Scientist: A lone tyrosine is the only aromatic residue in a heavily charged patch on our target, the metal-independent phosphoserine phosphatase (IPSP) of Arabidopsis thaliana. The binder is a nanobody, numbered sequentially rather than by an antibody scheme.

The target is: MGHEWIDAEREFKWSEDVKVESEVTEIVLVRHGETTWNAAGRIQGQIESDLNEVGLKQAVAIAERLGKEERPVAVYSSDLKRAKDTALMIAKTCFCPEVIEVPDLKERHVGSLQGLYWKEGAEKEPEAYSAFFSSQNDLEIPGGGESFDQLADRSMDALEQIAKKHKGERVIVVTHGGVLRAIYLRITQASSAGKLLNASVNVVHLRDQKWIIDSWSDVSHLSSVGFLQRGFDGDAKP

The starting design is: EVQLVESGGGVVQPGGSLRLSCAASGFDFSDYAMVWYRQAAGIERELIASIYHRGIFLYVKSVKGRFTISRDNSENTMYLQMNSLRAEDTGLYYCAKEHWETIDSTGKTVEKFDYWGQGTLVTVSS

Computed backbone of the complex, before any changes:
């Protein structure tokens, strides 16, 4: 007696005569809320800094906005506390009881610049400062820092892994200014991603293996809370 | 049941080469990123290389240019080609299926779901 195929497989094969429509995966990318170091103009990189009072209010505001939109199936976050704390607020409001940590979405390691104020970087660490603002994408920042290519490679790899898990679905991803800039530039091949403001909403779509920017740097939910006008613009593309 | 079996370790002189293998079963291998960790005596495991679905891979600085990660999805096997070995490469090498941690509403890890092989020992000695 030979093997028989399951009815579900047979019915699926019947429907294969009809072309499957393209699915759109929607990823809502969020920059974490304002931190004490953001407000001070101090370079964080992978150094931890806490959300300040404004940042906590921003996390509430973005959570309320996203809670009124189409419910995401998952919330992802960088493993840095400022991103996790923002993501936890969003997850609570969107009825996602858990947050999935993605280490490859942590901010760029910026080497010996970490901990310095931006205004003192050129004087105190001229080589690292020059490397951070260089157009040479494979140039690593002195002090164990990452090149732009290293950051962008891990950022896009993480984004693509998330998208593969969520074909045709909507997810939220909380990350950092450097990561968002790298994603934007890799998708668009543009020369600038603009200012990436704390708690901004940035939406990308994946359809048929093609990334599309749906909207970028949206802070409309922050009108009553406020935000730093400076934003992240750290790779010398003002 | 997820199973990962490392092999290919051994004793080699500095400057030598080894090729490690990781045979995987119990999951759809081609759908997951795979990683190599190593653990020297008295030190926590450190990530050294990752490979995503075809053609995307990452290395830590200490092994970049000397080690090559690869995978054969038809054989459910990941490889690590280690060249120009140094004494500091001595350790127990583990393969793992990449797993992202989940935290609850209080920030506490809900489930740590790590699948590791038993490891294969690499000794680089003169």
């Amino acid at each position: 007696m030979g093997h028989e195929w399951i009815d579900a497989e047979r019915e699926f094969k019947w429907s294969e005569d009809v072309k499957v429509e393209s699915e759109v995966t929607e990823i809502v990318l969020v920059r974490h809320g304002e931190t004490t170091w953001n407000a001070a103009g101090r370079i964080q990189g992978q150094i931890e800094s806490d959300l300040n009072e404004v940042g906590l209010k921003q996390a509430v505001a973005i959570a309320e906005r996203l809670g009124k939109e189409e419910r995401p199936v998952a919330v992802y976050s960088s493993d840095l506390k400022r991103a996790k704390d923002t993501a936890l607020m969003i997850a609570k409001t969107c009825f996602c009881p858990e947050v999935i940590e993605v280490p490859d979405l942590k901010e760029r390691h910026v080497g010996s610049l970490q901990g310095l104020y931006w205004k003192e970087g050129a004087e105190k660490e001229p080589e690292a400062y020059s490397a951070f603002f260089s157009s040479q994408n494979d140039l690593e920042i002195p002090g164990g820092g990452e090149s732009f290519d290293q950051l962008a490679d891990r950022s896009m790899d993480a984004l693509e892994q998330i998208a593969k898990k969520h074909k045709g679905e909507r997810v939220i991803v909380v990350t950092h200014g450097g990561v968002l800039r790298a994603i934007y530039l890799r998708i668009t091949q543009a020369s600038s991603a603009g200012k990436l403001l704390n708690a901004s909403v940035n939406v990308v779509h994946l359809r048929d293996q093609k990334w599309i920017i749906d909207s970028w740097s949206d802070v409309s939910h922050l009108s009553s809370v406020g935000f730093l006008q400076r934003g992240f613009d750290g790779d010398a593309k003002p | 049941e997820v199973q990962l079996v490392e092999s290919g370790g051994g004793v080699v002189q500095p400057g030598g080469s080894l090729r490690l293998s990781c045979a995987a079963s119990g999951f759809d291998f081609s759908d997951y990123a795979m990683v190599w960790y190593r653990q020297a005596a008295g030190i926590e495991r450190e990530l050294i290389a990752s490979i995503y679905h075809r053609g995307i891979f990452l290395y830590v600085k200490s092994v970049k240019g000397r080690f090559t990660i690869s995978r054969d999805n038809s054989e459910n096997t990941m490889y690590l080609q280690m060249n120009s070995l140094r004494a500091e490469d001595t350790g127990l090498y583990y393969c793992a299926k990449e797993h992202w941690e989940t935290i609850d509403s209080t920030g506490k890890t809900v489930e740590k779901f790590d699948y590791w092989g038993q490891g294969t020992l690499v000794t680089v000695s003169s």

Colleague: Every structure and binding effect here is computed, not measured.

Scientist: What does glutamine in place of His53, in CDR2, do to the binder's affinity?

Colleague: It lowers predicted affinity. Neither version has a reliable placement on the target, so contacts cannot say why.

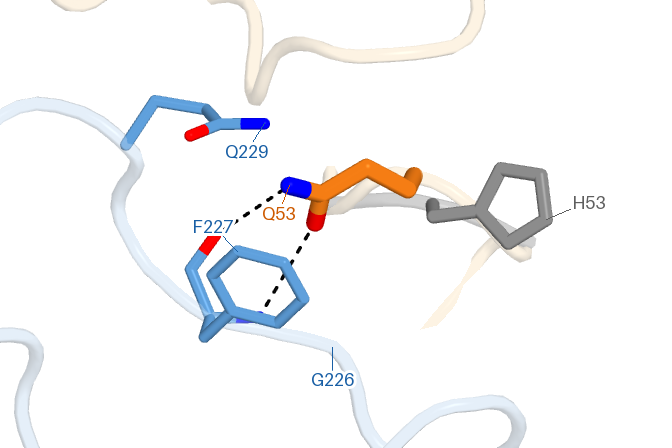
Glutamine in place of His53 near target Gly226, Phe227 and Gln229, with the old binder overlaid on the new pose, the old side chain gray, the new orange and target residues blue. Only one of the repeated predictions is pictured each time, with dashes for its possible hydrogen bonds; only those that persist from model to model count as bonds in the text.

Scientist: What affinity change is expected with asparagine in place of Ile56, also in CDR2?

Colleague: A decrease. The binding mode is again too uncertain to interpret, and the start remains the working design.

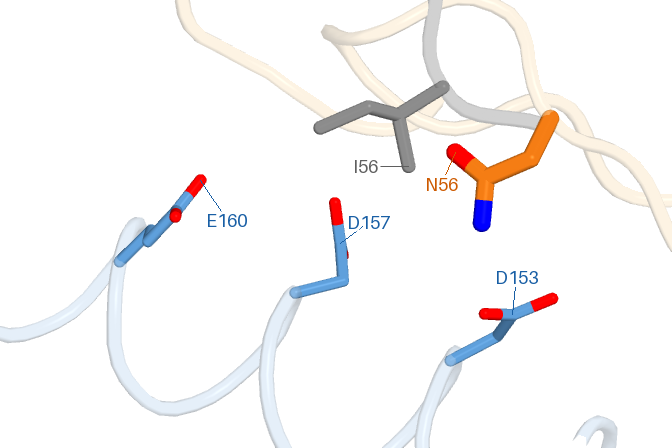
Asparagine in place of Ile56, with target Asp153, Asp157 and Glu160.

Scientist: Does histidine in place of Ile56 strengthen the binder's hold?

Colleague: No, predicted binding stays roughly where it was. This candidate also lacks a dependable pose and is set aside.

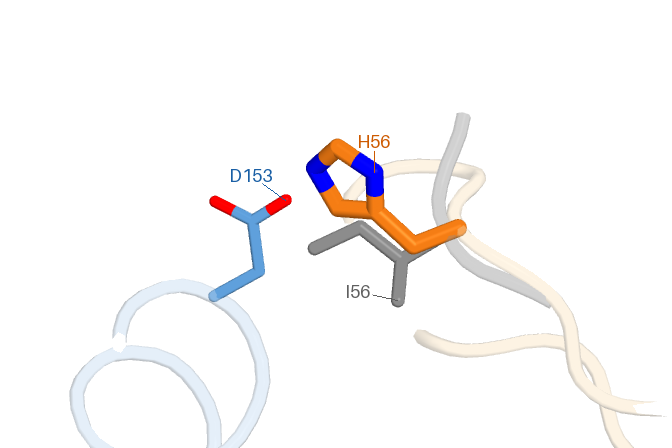
Histidine in place of Ile56 near target Asp153, with the old binder overlaid on the new pose.

Scientist: What does threonine in place of Ile56 do to affinity?

Colleague: It raises predicted affinity, and this becomes the working design. A defined pose now appears, with Thr56 against the target's helical Asp149, Gln150 and Asp153, making side-chain and backbone hydrogen bonds to Asp153. A compact, branched residue with a hydroxyl seems to suit this spot. Polarity alone is apparently insufficient, given asparagine and histidine.

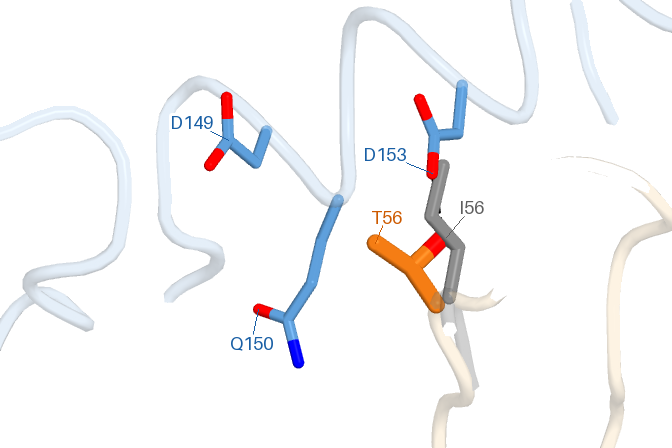
Threonine in place of Ile56 near target Asp149, Gln150 and Asp153, with the old binder overlaid on the new pose.

Scientist: What change is expected with tryptophan in place of Thr102, in CDR3?

Colleague: A decrease in affinity, so threonine stays. Threonine rests against target Glu98, whereas tryptophan also hydrogen-bonds to it and reaches target Trp5, Arg10, Trp14 and Ile100. Despite further packing gains nearby, binder Arg54 loses its salt bridge to target Asp157, and binder Ile103 leaves target Leu88. Accommodating the large ring may cost more than it earns.

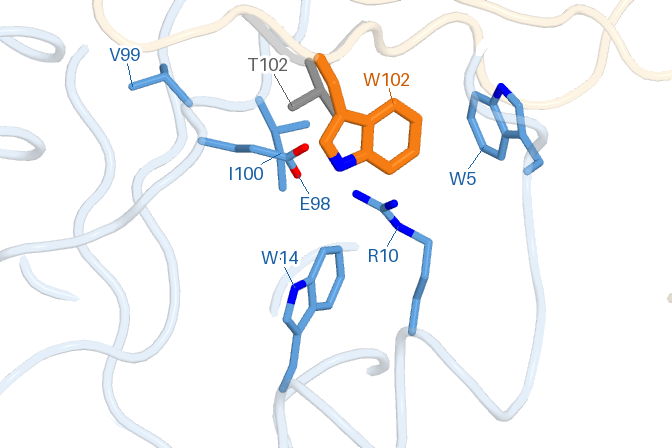
Tryptophan in place of Thr102, with target Trp5, Arg10, Trp14, Glu98 and Ile100.

Scientist: Does tyrosine in place of Thr102 tighten the hold?

Colleague: No, predicted binding gets much weaker, and the candidate is dropped. Where threonine meets target Glu98 in a defined complex, tyrosine leaves no trustworthy pose. That again suggests a poor fit for aromatic bulk.

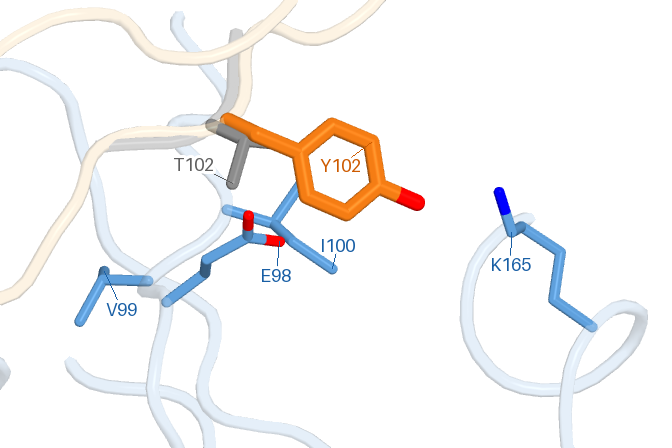
Tyrosine in place of Thr102, with target Glu98, Val99, Ile100 and Lys165.

Scientist: What does valine in place of Thr102 do to affinity?

Colleague: It raises modelled affinity, and Val102 joins the working design. Both residues lie against target Glu98, so the contacts don't explain the gain. Valine keeps threonine's branched shape but trades the hydroxyl for a methyl, which may be easier to shield from water.

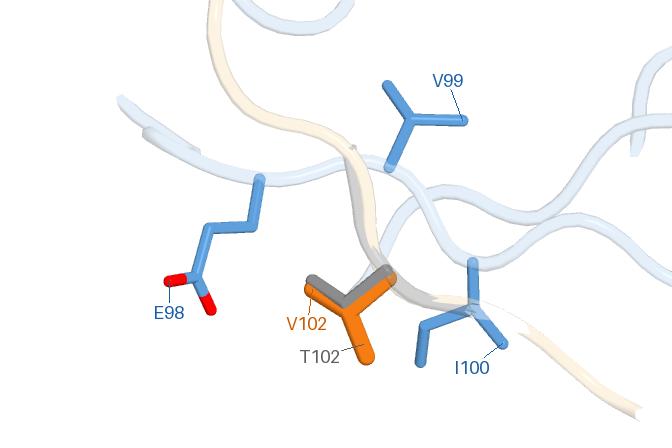
Valine in place of Thr102, with target Glu98, Val99 and Ile100.

Scientist: What is expected from valine in place of Phe57, in CDR2, together with isoleucine in place of Glu101, in CDR3?

Colleague: No affinity change to speak of, so the pair is not kept. Position 57 retains its backbone hydrogen bond to target Gln150. Binder position 101 still pairs backbone to backbone with the target's own Glu101, now without two negative charges side by side. Elsewhere, gains and losses may cancel: binder Tyr32 and Val110 pick up target Lys164 and Glu98, respectively, while binder Asp31 and Thr56 lose backbone hydrogen bonds to target Gln161 and Asp153.

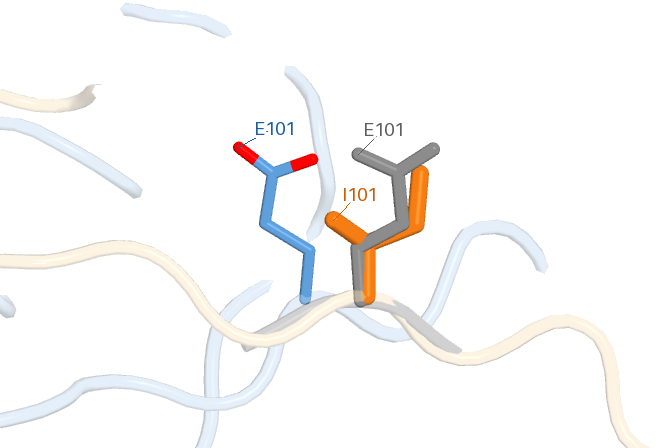
Isoleucine in place of binder Glu101, with target Glu101.

Scientist: Does valine in place of Phe57 with threonine in place of Glu101 strengthen binding?

Colleague: Yes, it strengthens predicted binding, and both substitutions carry forward. The same backbone bonds persist and the like-charge pairing disappears, this time with no losses elsewhere. Since the previous candidate also has Val57, threonine is favored over isoleucine at 101. Valine's own contribution remains unknown.

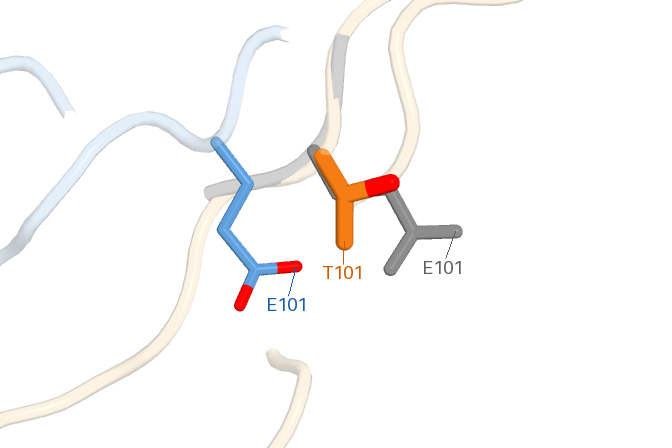
Threonine in place of binder Glu101, with target Glu101.

Scientist: What does asparagine in place of Thr101 do to affinity?

Colleague: It lowers predicted affinity sharply, so threonine stays. The backbone pairing survives, but neighboring binder Trp100 gains contact with target Glu101 and loses target Lys165. Binder Asp31 also loses its bond to target Gln161, and binder Thr56 parts from target Asp149. Threonine's branching may support an extended backbone that positions the rest of the interface.

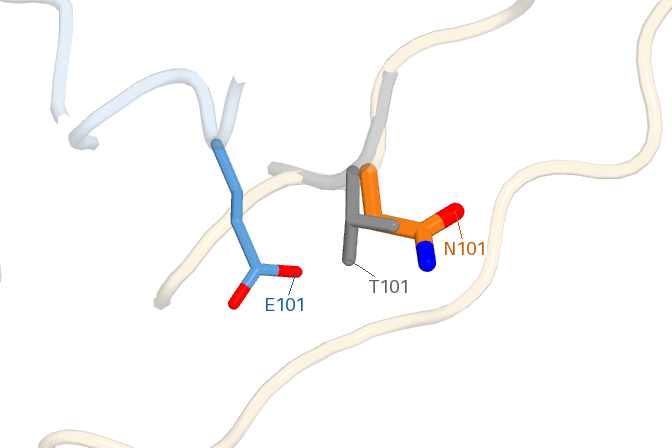
Asparagine in place of binder Thr101, with target Glu101.

Scientist: What change is expected with tyrosine in place of Val35, in CDR1?

Colleague: An increase in affinity, and Tyr35 enters the working design. Valine makes no lasting contact with the target, while tyrosine hydrogen-bonds to Asp104 on a target helix. The longer side chain probably spans a gap that valine cannot.

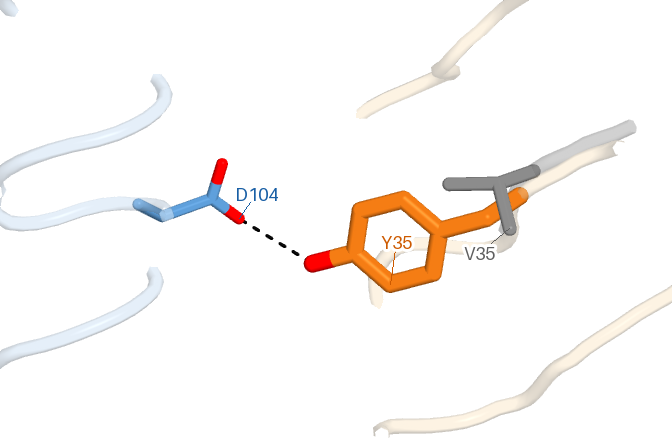
Tyrosine in place of Val35, with target Asp104.

Scientist: Does histidine in place of Thr56 strengthen this design's hold?

Colleague: No, computed binding gets weaker, and threonine is retained. Histidine still meets target Asp149, Gln150 and Asp153 and hydrogen-bonds to Asp153. However, the backbone bond to that aspartate goes, as does the one from binder Asp31 to target Gln161. The ring may keep the loop from seating closely.

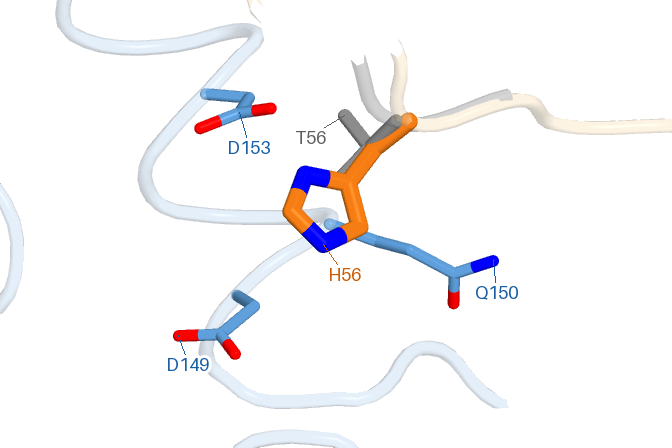
Histidine in place of Thr56, with target Asp149, Gln150 and Asp153.

Scientist: What do tyrosine in place of Thr56 and, in CDR3, methionine in place of Ser105 do to affinity?

Colleague: They lower predicted affinity greatly, so neither is kept. Serine only grazes target Leu88 and Pro97, whereas methionine settles against target Ala91, Lys92, Pro97 and Glu98. Tyr56, though, touches only target Asp153, without threonine's hydrogen bonds. Some contacts form elsewhere, but binder Arg54 stops leaning on Asp153 and binder Val57 loses its bond to target Gln150. Disruption of CDR2 is a plausible cause, although the two substitutions cannot be judged separately.

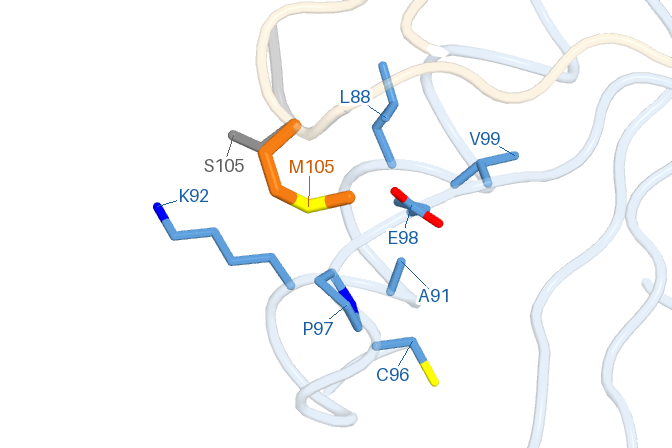
Methionine in place of Ser105, with target Leu88, Ala91, Lys92, Pro97 and Glu98.

Scientist: What affinity change is expected with arginine in place of Tyr35?

Colleague: None to speak of, so tyrosine stays. The hydrogen bond to target Asp104 becomes a salt bridge, while binder His53 loses its packing against target Asp157. That loss, or the cost of stripping water from the charges, may offset the attraction.

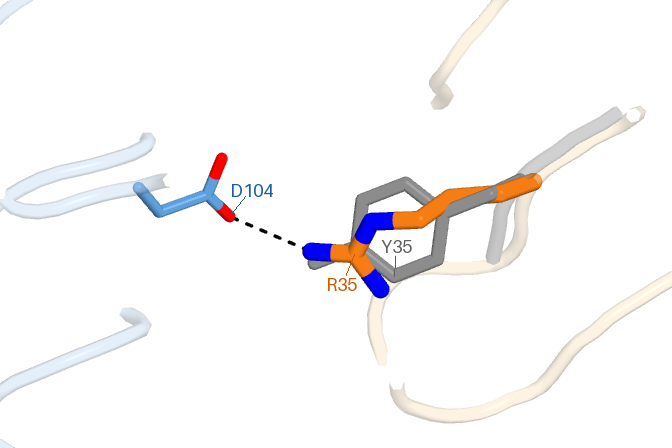
Arginine in place of Tyr35, with target Asp104.

Scientist: Which candidate ranks highest overall?

Colleague: The one combining Tyr35, Thr56, Val57, Thr101 and Val102. It is predicted to bind far better than the start, with a confidently modelled interface.

Its sequence is: EVQLVESGGGVVQPGGSLRLSCAASGFDFSDYAMYWYRQAAGIERELIASIYHRGTVLYVKSVKGRFTISRDNSENTMYLQMNSLRAEDTGLYYCAKEHWTVIDSTGKTVEKFDYWGQGTLVTVSS

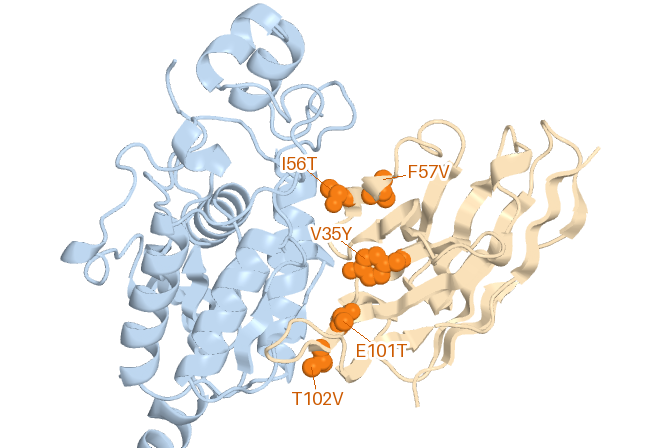
The whole final complex, with the target pale blue, the binder pale orange and side chains that differ from the start as orange spheres.

Scientist: So what does this target want from a binder?

Colleague: The predictions favor hydrogen-bond donors facing its acidic helices: a compact threonine at binder position 56 for target Asp153, and a long donor, tyrosine or arginine, at 35 for target Asp104. Along the target's strand, binder Thr101 and Ile103 pair backbones with target Glu101 and Val99. Small branched side chains fare best in that stretch, threonine at 101 and valine at 102.

Other residues support the modelled interface, though these comparisons don't establish them as optimal. Binder Trp100 nestles against the target's Tyr76, that lone aromatic, along with its Ile100, Val102 and Ile162. Binder His53 and Arg54 engage target Asp157 and Glu160, while binder Asp31 and Glu98 form salt bridges with target Lys164 and Lys165.

The predictions argue against rings at binder positions 56 and 102, and against asparagine at 56 or 101. They also disfavor candidates that gain local packing while CDR2 loses its polar bonds to the target's helix.